# Design review of a nanobody against HupR1

A tryptophan on a helix near the target's C-terminus lay at the center of the modelled site, with the nanobody's framework gathered around its ring. The target was the hydrogenase transcriptional regulatory protein HupR1 from Gimesia chilikensis, and the sequence used may represent a single domain.

Target sequence: MNWLILLVDDDPLILKSIRGALRPLEQTGTQIWSCHSAKEAIQILEESPIDLIISDENMGEMKGTELLSWVSGHSPETRRIILTGDHSLSPLIDSHSPAGVDAYLTKPFKNQDVLSIVVWLMTN

Starting nanobody (VHH): QLQLVESGGGLVQAGGSLRLSCTASGSEYRMGWFRQGPGKEREFVAVISRSHRNTYYVDSVKGRFTISRDNAKNTLYLQMNSLKSEDTAVYYCAADRTGGTVNEYWGKGTRVTVSS

Predicted structure:
Amino acid sequence: MNWLILLVDDDPLILKSIRGALRPLEQTGTQIWSCHSAKEAIQILEESPIDLIISDENMGEMKGTELLSWVSGHSPETRRIILTGDHSLSPLIDSHSPAGVDAYLTKPFKNQDVLSIVVWLMTN
Amino acid sequence: QLQLVESGGGLVQAGGSLRLSCTASGSEYRMGWFRQGPGKEREFVAVISRSHRNTYYVDSVKGRFTISRDNAKNTLYLQMNSLKSEDTAVYYCAADRTGGTVNEYWGKGTRVTVSS
């Protein structure tokens, strides 16, 4: 497992929590990068191939769904997850997810749920 | 489009074994298993790549469950050993295409009941 995962959230506690959930992958060779804004994420994606992006929905100037719509056009092979507080959304099993989003993680999230969704999306 | 049909569920005593099957109407998909226990949300169990060389399991089933596939028969398997009452659930087969919607296709599920 040699993936590169980008976490995008302006809340450092959320970034720490997601990285903690993904530690089993990090311990086996996956790299986890993080940034605090959509602008920073775009700069990274323009310079580096990212396998998975996990973005918060609400990030000030640009919404996560807008960022991931851009990602789907720029790098359609990059898997795309939104962090959301909308509990009406199914985290893994909704085959009718909006364009540009492959899956949702609902807050509050459990470590097993984060790990499971990432492994599912990344096992090709 | 793709149809997924699970079979092999049933009633089994704790410590026993079952083998689930999921027959697909096509090939070239990433495939895996999910389950939903009584009063619980659906959870990931295991996934296998198209080449059958890459597998991943949720921690609670590692060492007890084995996912495999036979691409010639378009069939996904889940061998479940050392079953526990916590494994009681409806087991669902899921699949998607490279570049397609994640979890685009789902089976209707097969019920597994583990009695103590």
């Amino acid at each position: 497992m040699n993936w590169l995962i980008l976490l995008v959230d302006d809340d450092p506690l959320i970034l720490k929590s997601i990285r903690g959930a993904l530690r089993p992958l990090e311990q086996t060779g996956t790299q986890i990068w993080s940034c605090h804004s959509a602008k920073e994420a775009i700069q990274i994606l323009e310079e580096s191939p990212i396998d998975l992006i996990i973005s918060d929905e609400n990030m000030g100037e640009m919404k996560g769904t807008e960022l991931l719509s851009w990602v789907s056009g720029h790098s359609p092979e990059t898997r795309r997850i939104i962090l959301t507080g909308d509990h009406s959304l199914s985290p893994l099993i909704d085959s009718h997810s909006p364009a540009g989003v492959d899956a949702y993680l609902t807050k509050p999230f459990k470590n097993q749920d984060v790990l499971s969704i990432v492994v599912w999306l990344m096992t090709n | 489009q793709l149809q997924l049909v699970e079979s092999g569920g049933g009633l089994v005593q704790a410590g026993g074994s079952l083998r689930l099957s999921c027959t697909a109407s096509g090939s070239e998909y990433r495939m895996g298993w999910f389950r939903q226990g009584p009063g619980k949300e659906r959870e990931f169990v295991a996934v296998i790549s198209r080449s059958h060389r890459n597998t991943y399991y949720v921690d609670s089933v590692k060492g007890r469950f084995t996912i495999s596939r036979d691409n010639a028969k378009n069939t996904l398997y889940l061998q479940m050993n050392s079953l526990k009452s916590e494994d009681t659930a409806v087991y669902y087969c899921a699949a998607d295409r490279t570049g397609g919607t994640v979890n685009e296709y789902w089976g209707k599920g097969t019920r597994v009941t583990v009695s103590s």

All structures and effects on binding described here were computed by a prediction model, and none was measured in a laboratory. Residues are numbered sequentially along each chain, without an antibody numbering scheme, and mutations always refer to the binder.

In the starting design, binder Phe34, Phe44, Val47 and Ala94 lay against that tryptophan, target Trp120. Binder Arg30 hydrogen-bonded to the target backbone at Trp120 and Leu121, while Val102 and Asn103 in the binder's CDR3 loop reached target Asp102 and Leu92, respectively.

## The target's C-terminus and the tryptophan

The first candidate, S49T+R97Q, ranked lower than the starting design, which remained the running best. Binder Ser49 had only grazed target Thr123 and Asn124, and binder Arg97 had no consistent partner. The mutant could not be placed reliably on the target, so the contacts did not reveal which mutation was responsible.

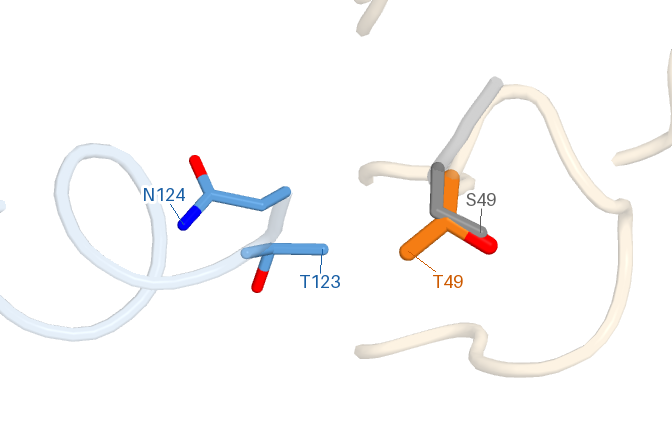
S49T is laid onto the earlier pose beside target Thr123 and Asn124, with the old side chain gray, the new one orange and target residues blue. These views use one predicted model apiece and draw its polar contacts as dashes; the text goes by what most predictions agree on, which may be fewer bonds.

E104F made predicted binding far stronger and became the running best. Binder Glu104 had made no lasting contact, whereas Phe104 nestled against target Pro91, Leu92, Ile117 and Trp120 and formed a main-chain hydrogen bond with Pro91. An aromatic ring probably suited this nonpolar patch much better than a carboxylate, which is costly to remove from water.

The pose also shifted. Binder Glu41 gained a salt bridge to target Lys110, and binder Ser49 and Asn54 engaged target Asn124. Binder Arg30 moved away from the like charge of target Arg79, while framework contacts with target Leu92 and Ile93 were lost.

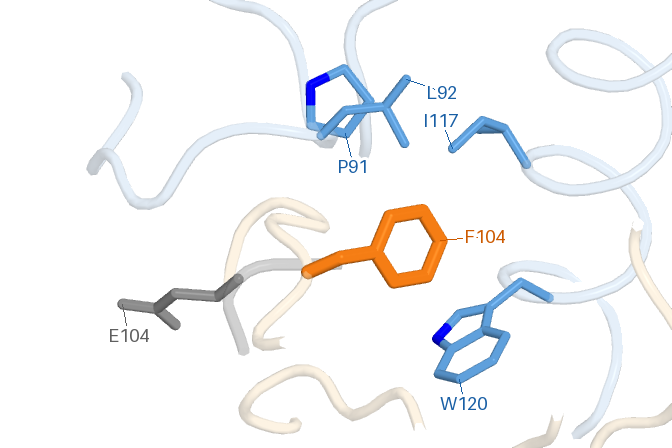
E104F is shown among target Pro91, Leu92, Ile117 and Trp120, with the old binder laid onto the new pose.

## The flanks of the helix

R30W+T101G came out far behind in the prediction. Binder Arg30 had touched target Trp120 and bonded to the backbone of Leu121. Binder Thr101 had rested against target Ser97, Asp102 and Tyr104 and bonded to the backbone of target Val101. The candidate had no dependable pose, which could reflect the replacement of arginine by a bulky ring, a loop loosened by glycine, or both.

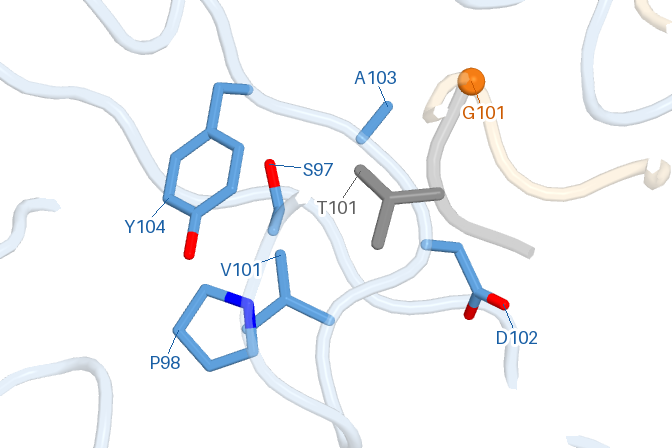
T101G is laid onto the earlier pose near target Ser97, Val101, Asp102 and Tyr104.

With Y56V, the modelled interaction got much weaker. Binder Tyr56 had spanned target Leu25 and Val119. Valine kept Val119 and met target Thr123 but lost Leu25, and binder Asn54 stopped packing against target Asn124. The shorter side chain apparently could not bridge the two helices as the ring had.

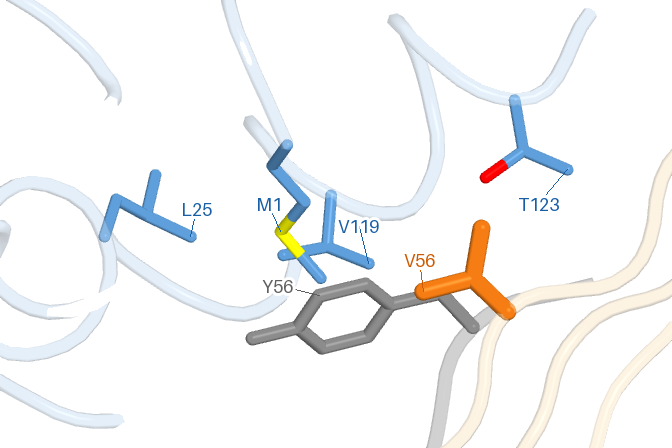
Y56V is shown with target Met1, Leu25, Val119 and Thr123.

T101V+N103V ranked higher and was carried forward. Binder Val101 kept the contact with target Tyr104 but gave up threonine's hydrogen bond and other packing. At binder position 103, asparagine had skimmed the target loop between Ser90 and Ser95, and valine only brushed Ile93. Between the mutations, binder Val102 gained contact with target Ile117. The valines may have helped CDR3 settle against nonpolar surface, though this candidate could not separate their effects.

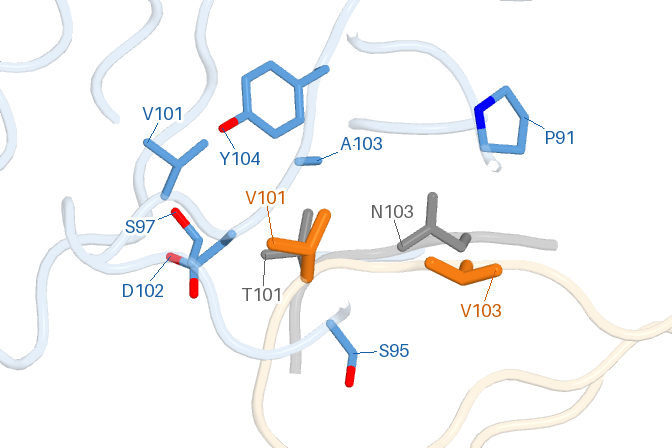
T101V+N103V is shown near target Pro91, Ser95, Ser97, Asp102 and Tyr104.

## Around the tryptophan ring

G32R+N54K was computed to be highly unfavorable. Binder Gly32 had sat just within reach of target Trp120, and binder Asn54 had hydrogen-bonded to the backbone of target Asn124. No trustworthy pose emerged. Arginine may have crowded the tryptophan, or lysine may have disrupted the bond at the chain's end.

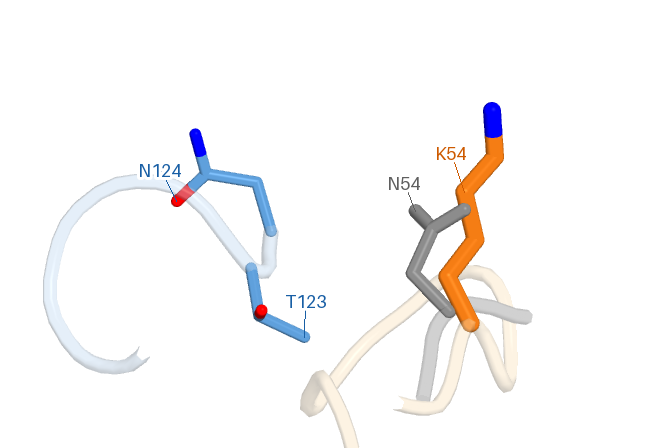
N54K is laid onto the earlier pose beside target Thr123 and Asn124.

Predicted binding was weaker with F104L. In the running best, binder Phe104 touched both Ile117 and Trp120 of the target, and leucine retained only Trp120. A new contact between binder Val103 and target Pro91 did not make up the difference, suggesting that size and shape mattered at position 104 as well as hydrophobicity.

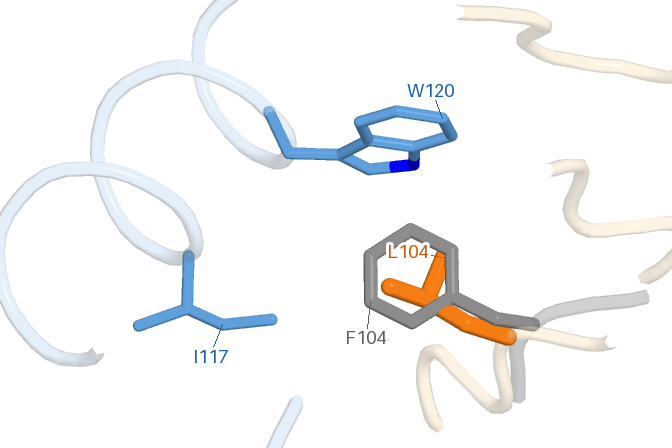
F104L is shown against target Ile117 and Trp120.

## The outer edges of CDR1 and CDR3

E28T+T98R came out ahead in the prediction and became the running best. Neither position held a steady target contact before or after, so direct contacts did not explain the result. Nearby, binder Tyr29 gained a hydrogen bond to target Asn124, and binder Arg30 settled against target Leu121 while moving back toward Arg79. Packing was lost between binder Asn54 and target Asn124, and between binder Val102 and target Ile117. Altered loop conformations or the binder's more positive charge may have contributed.

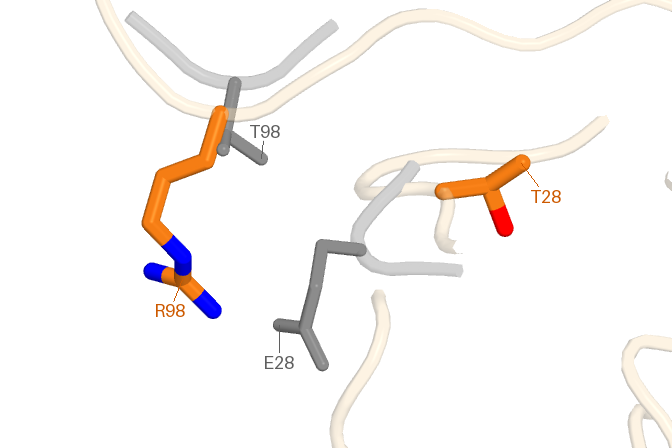
E28T+T98R is shown with the old binder laid onto the new pose and no target residue close enough to draw.

## CDR3 between the helix and the target loops

F104Q ranked far lower than the running best. Glutamine kept neither of the ring's contacts with target Ile117 and Trp120 and found no stable alternative. Binder Val102 and Val103 moved onto the tryptophan, and Val102 lost its main-chain hydrogen bond with target Asp102. The loop seemed to rearrange around a nonpolar patch that the polar amide left vacant.

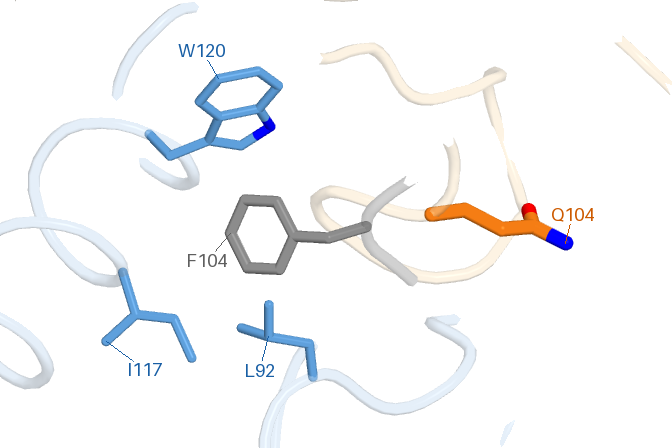
F104Q is shown with target Leu92, Ile117 and Trp120.

The modelled interaction got weaker with V47S+F104I. Binder Val47 had leaned on target Trp120 and Thr123, whereas serine hydrogen-bonded to Thr123 and left the tryptophan. Isoleucine preserved phenylalanine's contacts with target Ile117 and Trp120. The pose nevertheless shifted, bringing binder Arg42 to target Gln112 and breaking the bonds from binder Tyr29 and Arg30 to target Asn124 and Leu121, respectively. Either mutation could have caused the shift.

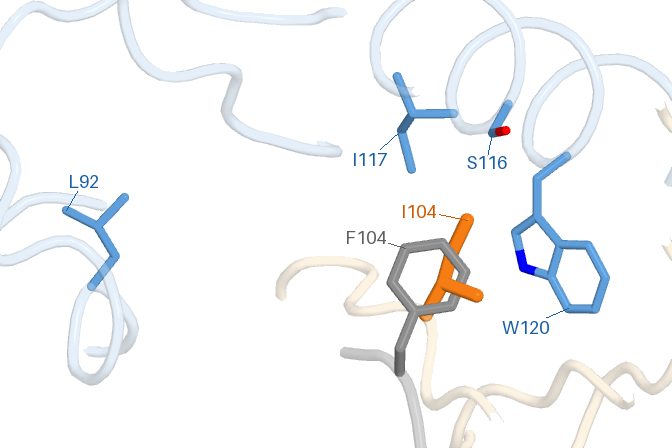
F104I is shown among target Leu92, Ser116, Ile117 and Trp120.

R97T+F104L came out behind in the prediction. Binder position 97 had no regular partner with either side chain. Leucine again held target Trp120 without reaching Ile117, and binder Val102 lost contact with target Ala103. Since F104L alone had already ranked lower, it was the likelier cause.

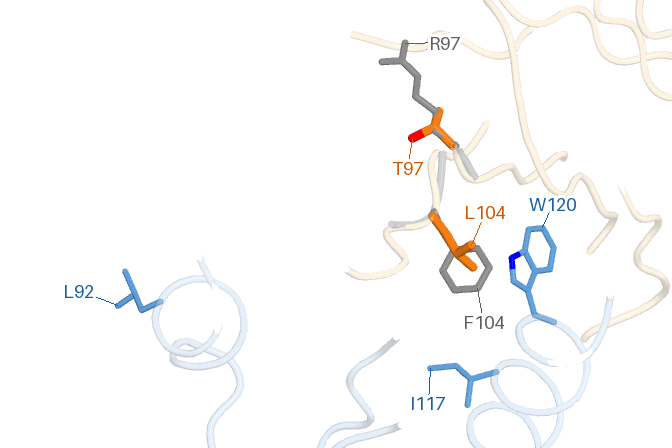
R97T+F104L is shown with target Leu92, Ile117 and Trp120.

V103I left predicted binding about the same, and the running best kept valine. Binder Val103 had lain against target Pro91 and Leu92, while isoleucine met target Asp94 instead. The extra carbon appeared to exchange one modest loop interaction for another.

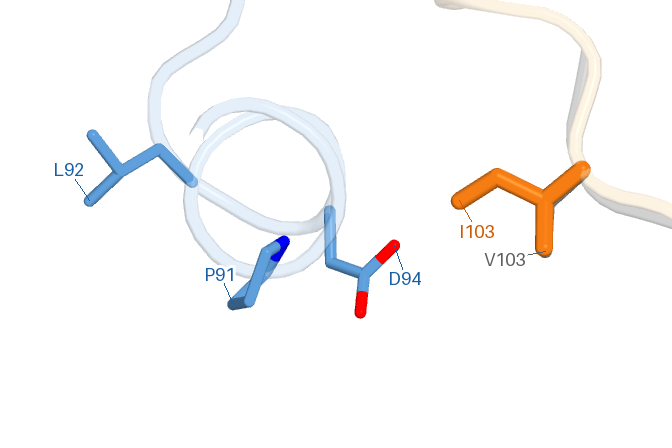
V103I is shown beside target Pro91, Leu92 and Asp94.

V101R+F104N was computed to be unfavorable. Binder position 101 moved from target Ser97 and Tyr104 to Pro91 and Ile93, and binder position 104 left target Ile117 and Trp120 for Leu92. As with F104Q, binder Val102 and Val103 moved onto the tryptophan and the main-chain bond to target Asp102 disappeared. That resemblance pointed toward the missing ring, although arginine's role was not isolated and the contacts did not establish why this penalty was smaller.

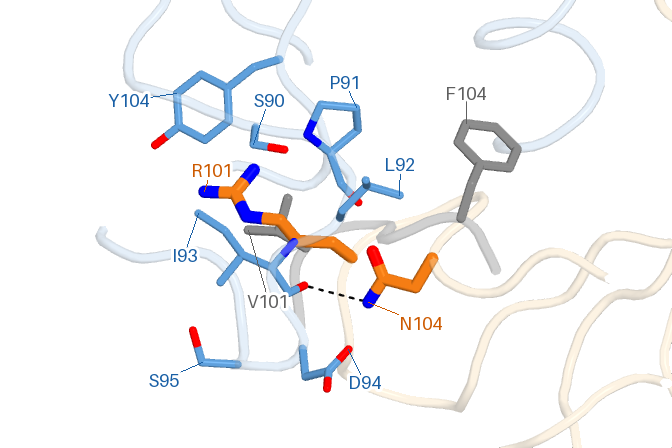
V101R+F104N is shown with the target loop from Ser90 to Ser95 and target Tyr104.

F104M ranked lower. Methionine kept target Trp120 but traded Ile117 for Ile93. Binder Ser49 also lost contact with target Thr123, as did binder Val102 with target Ala103. Like leucine, this flexible hydrophobic side chain seemed only a partial substitute for a flat ring.

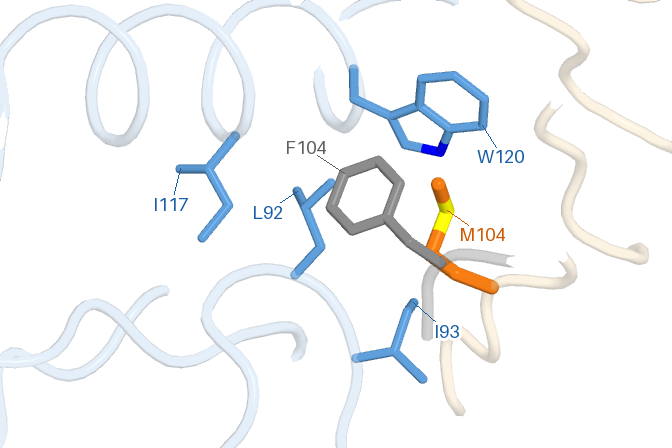
F104M is shown among target Leu92, Ile93, Ile117 and Trp120.

V101T came out roughly level in the prediction and was not carried forward. Binder Val101 had touched target Ser97 and Tyr104. Threonine hydrogen-bonded to target Ser97 and the backbone of target Val101, and lay along target Asp102, Ala103 and Tyr104. Those bonds may only have repaid the cost of taking its hydroxyl out of water. The tie hinted that N103V mattered more in the earlier T101V+N103V pair, though the surrounding sequence had since changed.

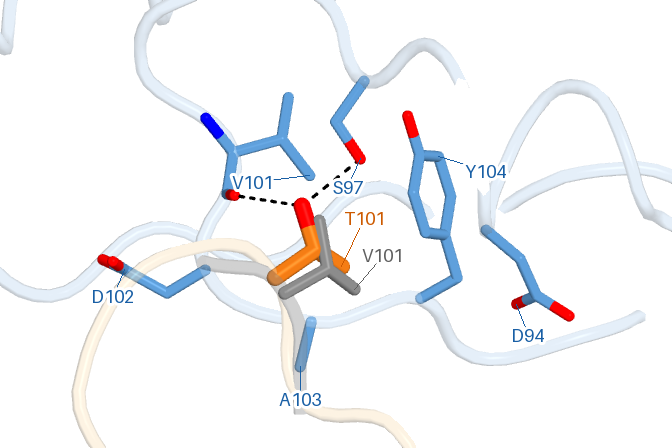
V101T is shown near target Ser97, Val101, Asp102, Ala103 and Tyr104.

With G99P, predicted binding was weaker. Binder Gly99 had no persistent contact, and proline gained a backbone hydrogen bond to target Arg79. However, binder Phe104 lost target Ile117, binder Val101 lost target Tyr104, and the packing of binder Arg30 moved from target Leu121 to Thr123. Proline's restricted backbone probably bent CDR3 out of a more useful shape.

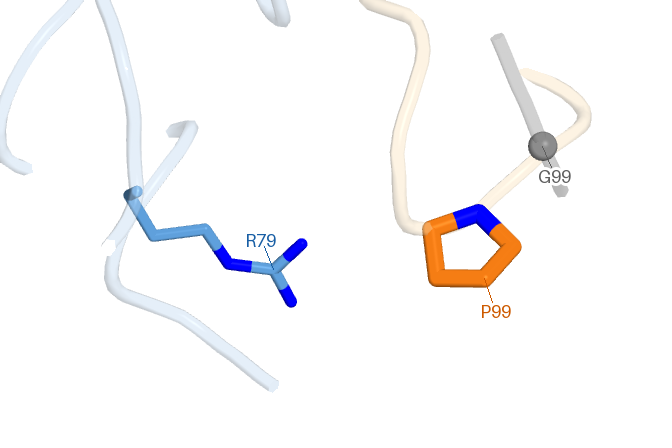
G99P is shown beside target Arg79, with the old binder laid onto the new pose.

## The helix tip and C-terminal tail

R30T made the modelled interaction much weaker. Despite lying near target Arg79, binder Arg30 had hydrogen-bonded to target Asn124 and the backbone of Trp120, Leu121 and Thr123. Threonine retained only packing against Trp120. Binder Tyr29 and Val102 also lost their hydrogen bonds, and binder Val101 lost target Tyr104. The C-terminal end of a helix exposes carbonyl oxygens, which arginine's long, positively charged side chain was probably well placed to cap.

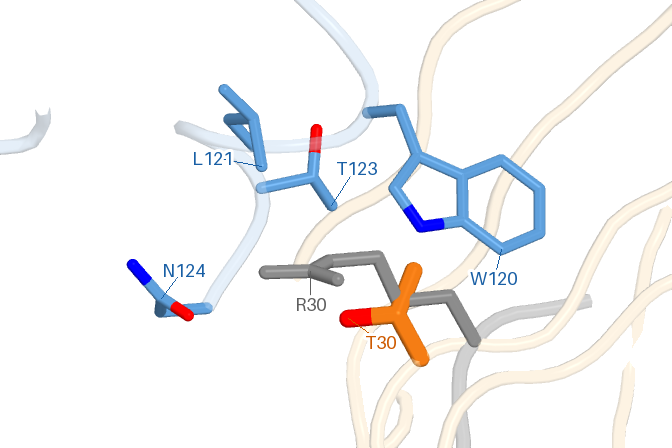
R30T is shown with target Trp120, Leu121, Thr123 and Asn124.

R30L ranked far lower, and the model could not settle on a pose. Leucine offered nonpolar bulk but no side-chain donors to replace arginine's hydrogen bonds at the helix tip. Together with R30T, this suggested that packing alone was insufficient there.

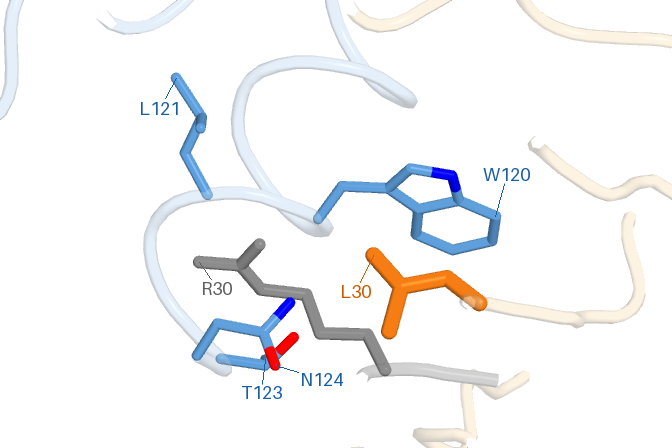
R30L is laid onto the earlier pose near target Trp120, Leu121, Thr123 and Asn124.

S49L was computed to be strongly unfavorable. Binder Ser49 had fitted against target Thr123 and Asn124, and the leucine candidate had no reliable placement. A larger side chain may have crowded the target's tail, or the hydroxyl may have been missed. Crowding would also fit the lower rank of S49T+R97Q, although that pair did not isolate the position.

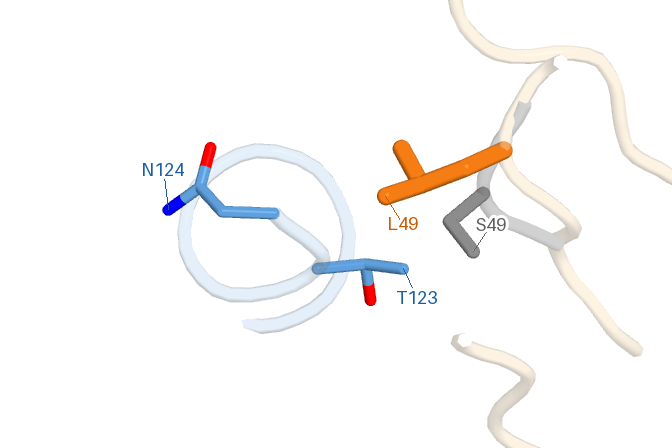
S49L is laid onto the earlier pose beside target Thr123 and Asn124.

## The whole interface

The best design overall was E28T+T98R+T101V+N103V+E104F. It ranked far higher than the start, and its interface was predicted with confidence.

Final sequence: QLQLVESGGGLVQAGGSLRLSCTASGSTYRMGWFRQGPGKEREFVAVISRSHRNTYYVDSVKGRFTISRDNAKNTLYLQMNSLKSEDTAVYYCAADRRGGVVVFYWGKGTRVTVSS

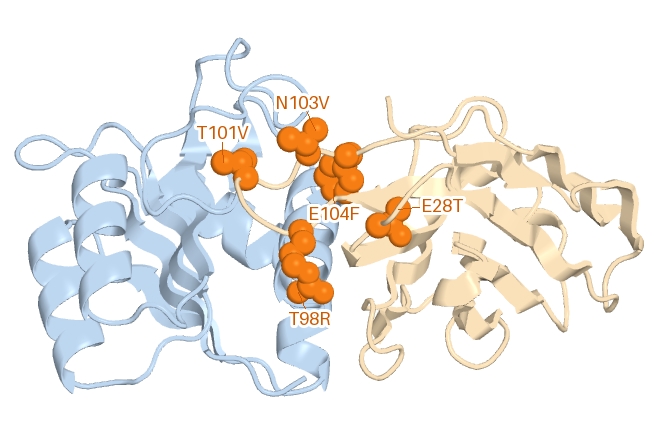
The final complex is shown with the target pale blue, the binder pale orange and the side chains that differ from the start as orange spheres.

The predictions favored a binder that enclosed target Trp120 and capped the end of its helix. Phenylalanine at binder position 104, against target Ile117 and Trp120, outranked every alternative tried. Single mutations also supported arginine at binder position 30 for the helix backbone, tyrosine at 56 for the reach from target Leu25 to Val119, and a small serine at 49 beside the tail. Binder Phe34, Val47, Ala94 and Asp96 lined the rest of the tryptophan's surroundings, but were not tested individually.

There was more latitude at binder position 101, where valine and threonine ranked alike, and at 103, where valine and isoleucine did. Binder Thr28 and Arg98 were favored as a pair without a steady target contact. The predictions argued against polar or aliphatic substitutes for binder Phe104, shorter uncharged residues at 30, a short side chain at 56, bulk at 49 and proline at 99.